The site examined here sets a mixed chemical problem: acidic side chains crowd around a narrow nonpolar strip, so a binder has to answer negative charge and cover greasy surface side by side. The target was a P-II family nitrogen regulator from bacteria, approached by a 94-residue minibinder that met it mainly with two helices. Every structure and every binding effect described below was computed from predicted models; none was measured.

Target sequence: MSKLKLVVIILNKEEFLDELLEGFLELDVRGATVIDSVGMGQLIANVPIFGGLRSLMSGARPYNKTILTVVDEEKIKPIIDVFEQICGCLDDPGSGLVFVLPVDYARGLQDKALS

Starting binder sequence: GKSEKGMTREELRERFLEKVKRVRKKFKRTDKKLKKQIKELKKELKKREENGEDTEEPKELIEQIKEKLKRRKRLLAFIQRYDKRKYIKRLKEQ

Predicted structure:
Amino acid sequence: MSKLKLVVIILNKEEFLDELLEGFLELDVRGATVIDSVGMGQLIANVPIFGGLRSLMSGARPYNKTILTVVDEEKIKPIIDVFEQICGCLDDPGSGLVFVLPVDYARGLQDKALS
Amino acid sequence: GKSEKGMTREELRERFLEKVKRVRKKFKRTDKKLKKQIKELKKELKKREENGEDTEEPKELIEQIKEKLKRRKRLLAFIQRYDKRKYIKRLKEQ
């Protein structure tokens, strides 16, 4: 039984998504789920306290992406390295956020049978 | 698919070289499409300049695609380095 981890990536700039997923594919990451999301800082910066939701007529789209992938523990460092190659150092403001959780049990993961 | 454990040194070498070729081909194909998009945006930029129209949007898109191409070059280099380290590690495990 491999040590499975859930890698959660908060991607603030969606223009990097294609490159991230392309990089992950080459690391043999078998799949990832991408969720449209909004961070608290984005809500504060773009939505007036009294104005309600930001209108599409203003052209503002304060979304980020949340990427979920279940991987073997050994892939965590390569995934973070790919993220930093594309999006910048995680210690820099605005790069995003990466965190990792243990996964006690998973089914439905693709294997190498189709490679 | 066959796991890398249990492969001969020759099989490992051939798998590594095939991956290098495949990744280069994939990146080249996509980069060609991105360069074509820059060419089309430069035509739009020239058209807007001649018509006195706002040129900010096509200029911004061109710069975004150029930066994307730079990032892709770095990504390809990282993947090649990662694959080489993985290959060398597997050879030492044999």

On the target, D18, E19, E22, E26, D28 and D81 supplied the acid, while F16, L27, V82 and I86 supplied most of the nonpolar surface. In the starting design, binder helix 1 placed K19, V23, K26 and F27 near E22 and E26. Helix 2 ran K68, R71, R72, L75, F78, I79, Y82 and K86 along the rest of the site. This design was the first baseline.

The first variant carried L75->W, in the middle of helix 2, where the binder's leucine lay against target G23, V82 and I86. Computed binding went down sharply, and the model no longer placed the complex with confidence, so no new contacts could be read. Tryptophan's bulk was probably too much for this spot. The baseline stood.

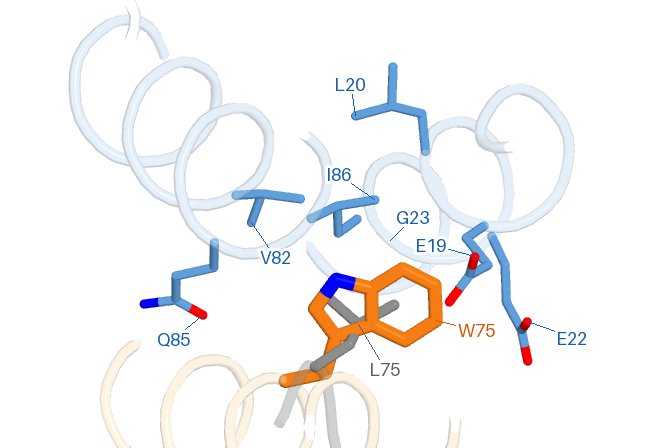
Binder mutation L75->W near target E19, G23, V82 and I86, with the old side chain in gray, the new one in orange and the target's residues in blue. Throughout, dashed lines are the polar contacts of just the one model drawn; some don't hold up in repeat predictions, and the text doesn't count them.

K86->R came next, near the end of helix 2, where the lysine formed a salt bridge with target D28. Predicted affinity was essentially unchanged, and the baseline was kept. R86 held no lasting contact with the target, although the positive charge was preserved; the lysine's salt bridge may have contributed little.

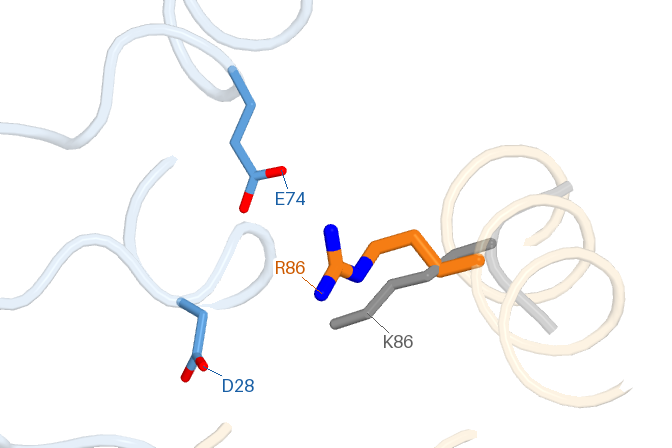
Binder mutation K86->R beside target D28 and E74.

A double variant combined K68->R and R71->I on helix 2. K68 had lain against target E19; R71 had touched F16, E19 and I86 and paired its charge with E19. The modelled interaction got stronger, and both mutations entered the baseline. R68 now formed a salt bridge with E19 and lay on F16, while I71 covered F16 and I86. Nearby, binder R72 added a salt bridge to E19, R74's side chain hydrogen-bonded to the backbone of Q85, and Q64 met E15. A likely reason is that charge stayed at the acid while a nonpolar residue met the nonpolar surface, though the two mutations were not separated.

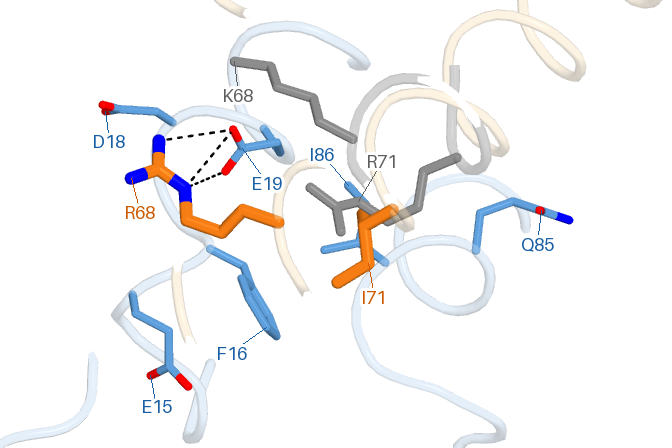
Binder mutations K68->R and R71->I near target F16, D18, E19 and I86.

The following variant joined K19->N, E57->Q and R74->L. K19 bonded to E26 through both its charge and a side-chain hydrogen bond to the backbone; E57 hydrogen-bonded to the backbone of target L53 and R54; R74 did the same at Q85. The combination was predicted to diminish binding severely, with no reliable placement of the complex, and the baseline was unchanged. Two positive charges were lost facing an acidic site, which may have mattered, but the three effects cannot be told apart.

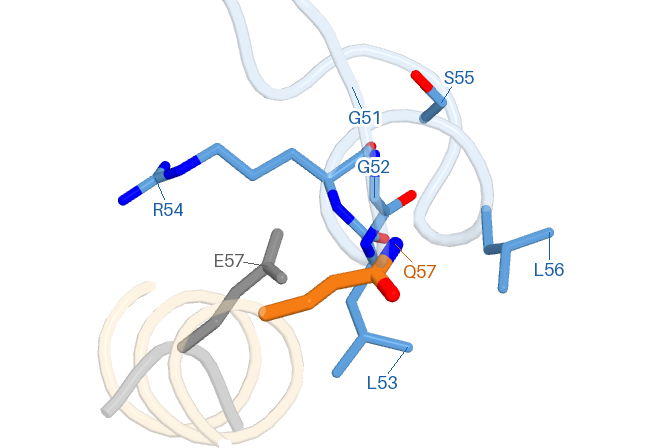
Binder mutation E57->Q, laid onto the baseline's pose, near target G52, L53 and R54.

Another triple variant held L41->M, I65->M and L75->N. L41, on helix 1, lay against target M57, which I65 only grazed; L75 now covered E19, G23, V82 and I86. Predicted affinity decreased by a large margin, the modelled pose became unreliable, and the baseline stayed. Asparagine's polar side chain was probably a poor match for V82 and I86, although the methionines could have contributed.

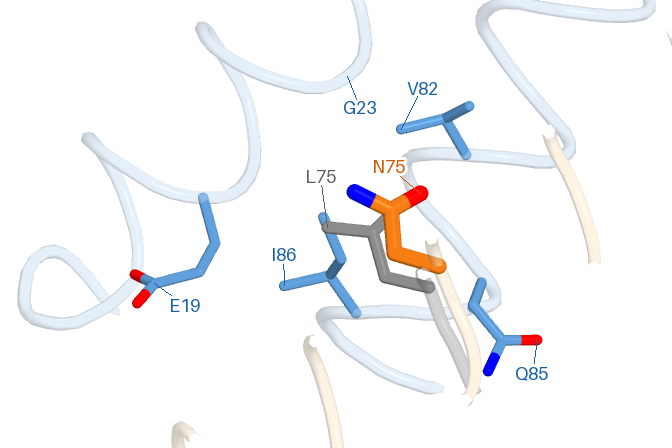
Binder mutation L75->N near target E19, G23, V82 and I86.

I71->L was then tried alone, at the helix 2 position resting on F16 and I86. The computed interaction became much weaker, without a trustworthy pose, and I71 was retained. Leucine is as nonpolar as isoleucine and equal in size, so the difference may lie in side-chain shape; the available contacts do not settle it.

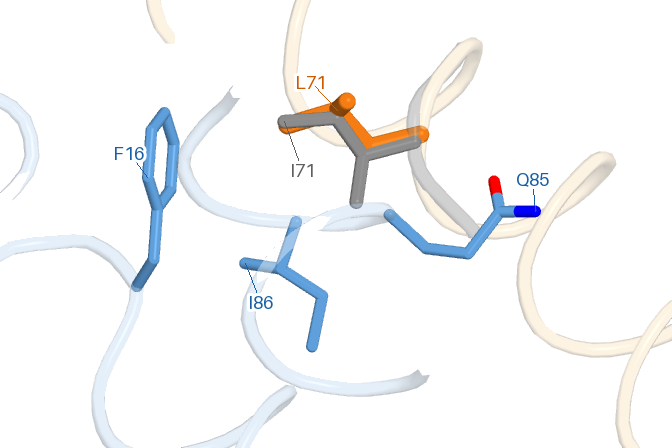
Binder mutation I71->L near target F16, Q85 and I86.

L41->E and I79->R formed the next pair. L41 touched target M57, and I79, on helix 2, lay against E26. Computed binding dropped steeply, again with no dependable arrangement of the chains, so neither mutation was adopted. Both replaced a nonpolar residue with a charged one, a plausible cause, but arginine beside acidic E26 was not tested separately from glutamate at 41.

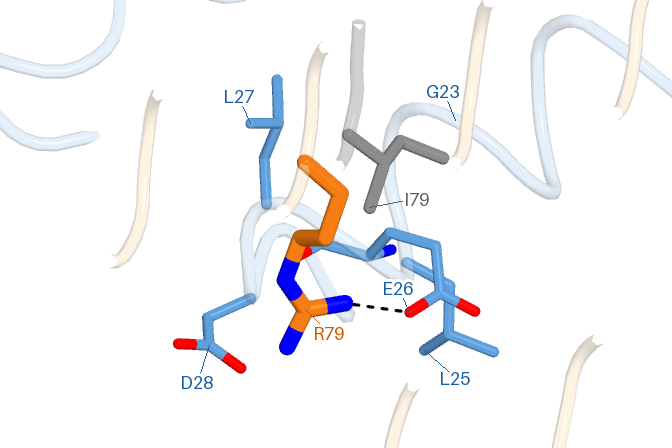
Binder mutation I79->R near target L25, E26, L27 and D28.

F27->Y, R68->E and I71->Y were introduced together. F27, on helix 1, met target E22; R68 paired with E19 and lay on F16; I71 covered F16 and I86. The variant was predicted to bind far more weakly, its pose was uncertain, and the baseline held. Glutamate at 68 would put like charge near E19, a probable source of repulsion, though the other two changes may also have hurt.

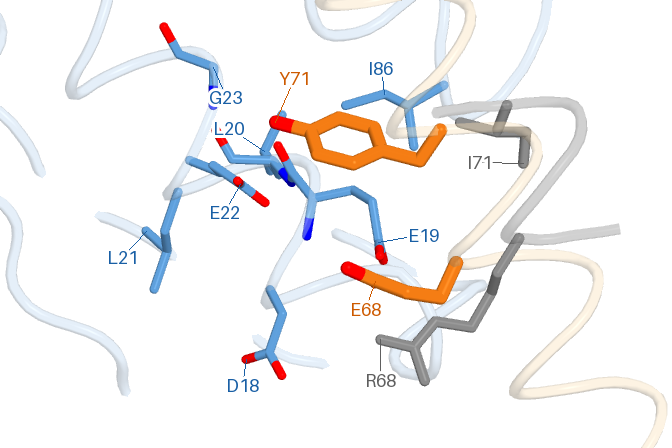
Binder mutations R68->E and I71->Y, laid onto the baseline's pose, near target D18, E19, E22 and I86.

The next variant combined E44->L, D83->H and K89->M. E44, on helix 1, lay against target L53; D83, on helix 2, made only slight contact with E26; K89 had no lasting contact. Predicted affinity increased, and all three mutations were carried forward. The contacts do not explain why: L44 and M89 settled on nothing, H83 still only brushed E26, and K19 and K86 lost their bonds to E26 and D28. Removing a negative charge near E26 may have helped.

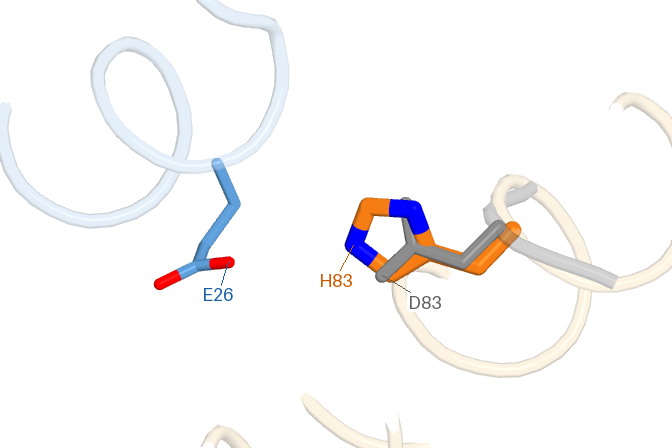
Binder mutation D83->H beside target E26.

Position 75 was revisited with L75->K, exchanging the leucine that covered E19, G23, V82 and I86. The modelled interaction weakened greatly, no placement could be trusted, and leucine remained. Lysine could have met E19, but its charge probably sat badly against V82 and I86.

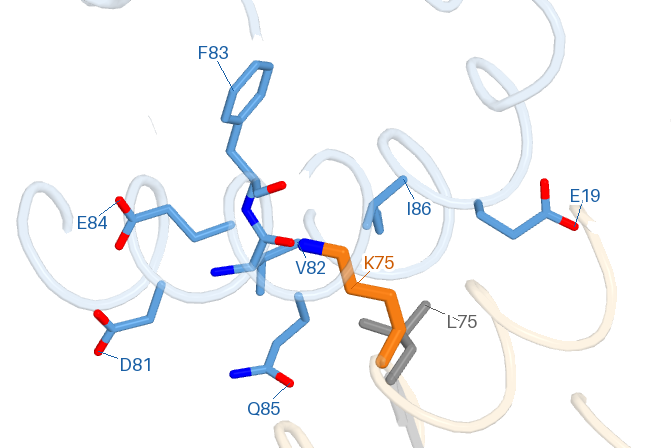
Binder mutation L75->K, laid onto the baseline's pose, near target E19, V82, Q85 and I86.

Three helix 2 mutations followed together: R68->L, L75->A and I79->L. R68 formed salt bridges with D18 and E19 and touched F16; L75 had the same contacts as before; I79 lay on E26. Computed binding went down heavily, with the pose left unresolved, and none was kept. The lost charge at 68 and the smaller side chain at 75 are both plausible causes, and the variant does not separate them.

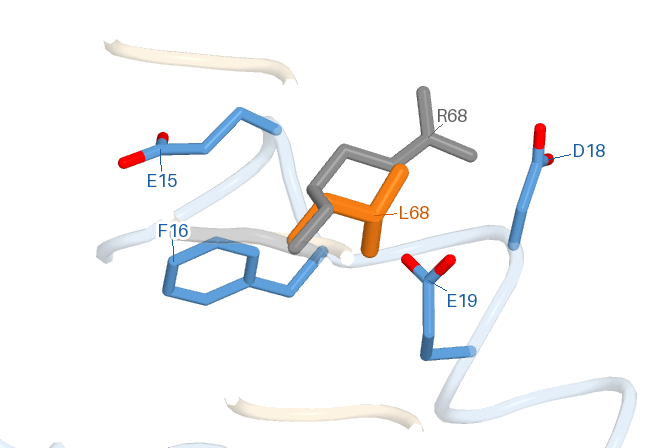
Binder mutation R68->L, laid onto the baseline's pose, near target F16, D18 and E19.

R68->F was next paired with R72->G. R68 had the contacts just described, and R72 formed salt bridges with E19 and E22. This pair was predicted to diminish binding drastically; the model gave no firm pose, and both arginines stayed. Removing two positive charges from an acidic patch is the likely problem, with the share of each unknown.

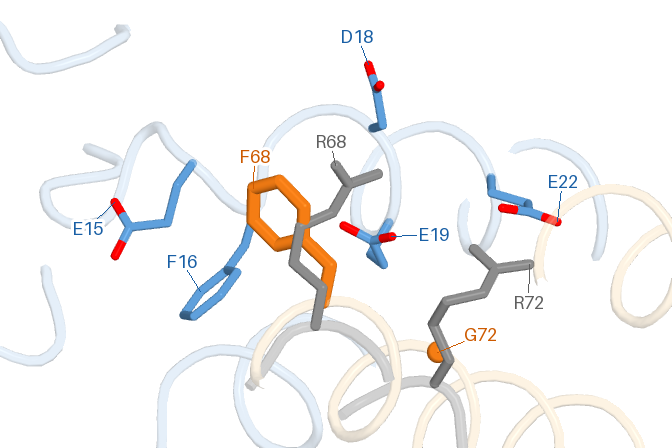
Binder mutations R68->F and R72->G, laid onto the baseline's pose, near target F16, D18, E19 and E22.

Q64->M and F78->I were also tested as a pair on helix 2. Q64 touched target E15, while F78 lay across D81, V82 and Q85. Predicted affinity fell by a wide margin, and the baseline was unaffected. The binder shifted: M64 had no lasting contact, I78 kept D81 and Q85 but lost V82, and F27 left E22, even as K19 gained a salt bridge with D28. Loss of the aromatic ring at 78 may have contributed, but Q64->M clouds the reading.

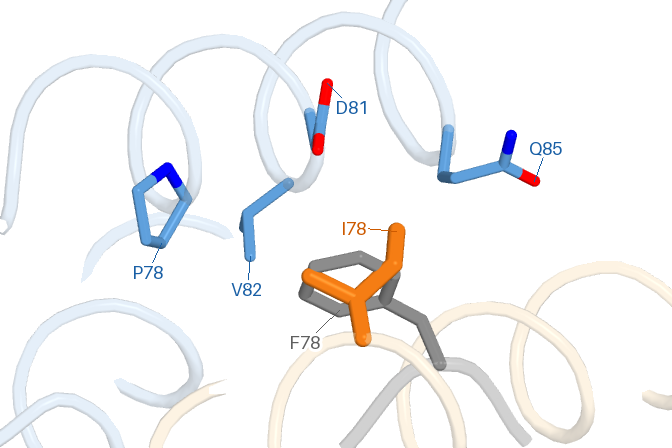
Binder mutation F78->I near target P78, D81, V82 and Q85.

L75->F put an aromatic ring at the position covering E19, G23, V82 and I86. The computed interaction was far weaker, the complex could not be placed confidently, and L75 was retained. Phenylalanine is nonpolar but larger than leucine, so size is again the probable difficulty.

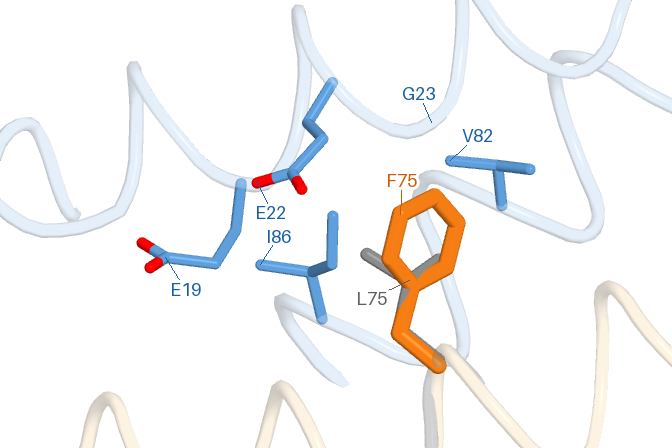
Binder mutation L75->F, laid onto the baseline's pose, near target E19, G23, V82 and I86.

F78->Y added a hydroxyl to the ring resting on D81, V82 and Q85. Computed binding went up, and Y78 joined the baseline. The tyrosine kept all three contacts and gained a hydrogen bond to D81, which probably accounts for the improvement.

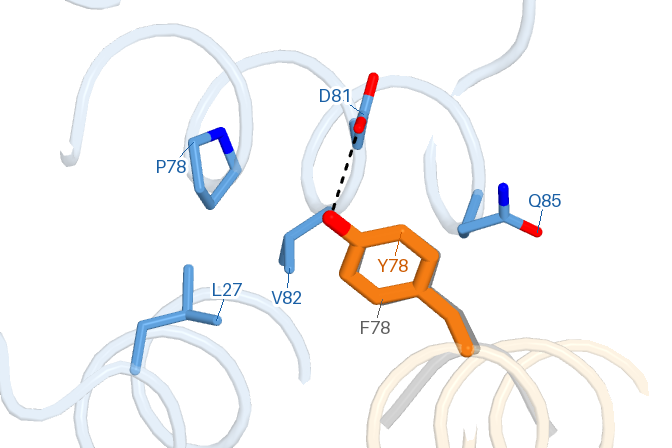
Binder mutation F78->Y near target P78, D81, V82 and Q85.

K19->R altered helix 1, where the lysine by then made only slight contact with D28. The mutation was predicted to boost binding and was carried forward. R19 formed salt bridges with E26 and D28, and its side chain hydrogen-bonded to the backbone of E26; binder H83 gained a hydrogen bond to that backbone as well. Arginine can form several polar contacts at once, a likely advantage here.

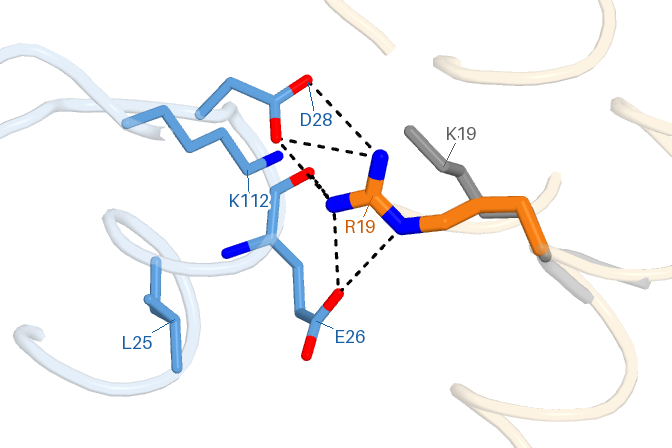
Binder mutation K19->R near target L25, E26 and D28.

I71->R and Y82->H were then combined on helix 2. I71 covered F16 and I86; Y82 lay on L27 and P78. The modelled interaction got weaker, though less dramatically than in many earlier variants, and the baseline stood. R71 kept F16 but lost I86, H82 kept both of its contacts, and binder E67 and R68 came away from F16. Charge in place of a nonpolar side chain at 71 is the likelier fault, but the pair was not separated.

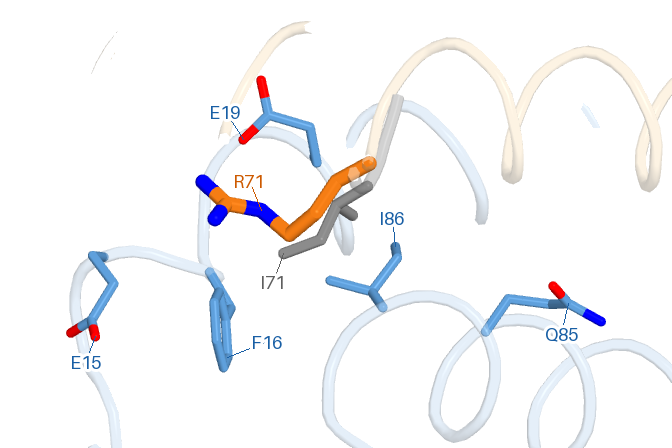
Binder mutation I71->R near target F16, E19, Q85 and I86.

The best design overall was therefore the baseline reached with K19->R, which also carried K68->R, R71->I, E44->L, D83->H, K89->M and F78->Y. Its predicted binding was far stronger than the starting design's, and its interface was modelled with confidence.

Final binder sequence: GKSEKGMTREELRERFLERVKRVRKKFKRTDKKLKKQIKELKKLLKKREENGEDTEEPKELIEQIKERLKIRKRLLAYIQRYHKRKYIMRLKEQ

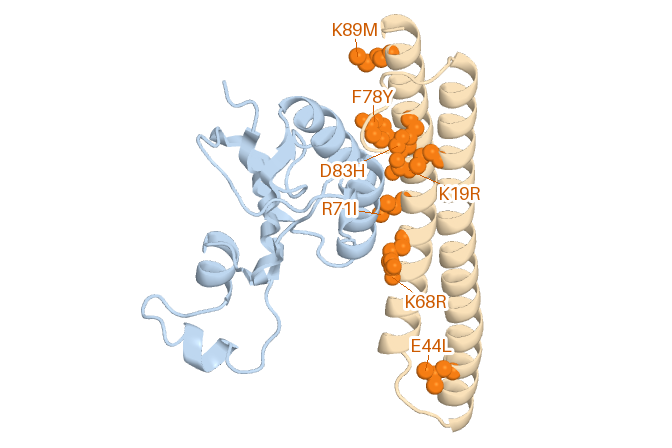
The whole final complex, with the target in pale blue, the binder in pale orange and the side chains that differ from the start as orange spheres.

Taken together, the predictions favored a binder that sorts its chemistry along helix 2 and supports it from helix 1. Position 75 had the clearest demand: leucine, facing G23, V82 and I86, since larger tryptophan and phenylalanine and charged lysine each failed alone, while asparagine and alanine failed in combinations. Position 71 favored isoleucine against F16 and I86; even leucine was much worse. Position 78 favored an aromatic ring, best as tyrosine, which also reached D81. For the acidic residues, arginine was favored at 19, facing E26 and D28, and probably at 68 and 72, facing E19 and E22, where its replacements were tested only in combinations. Position 86 tolerated either lysine or arginine. The patterns to avoid were oversized or charged residues at 75, charge at 71 and, more tentatively, the loss of positive charge opposite the acidic patch. The gain from the mutations at 44, 83 and 89 remained unassigned.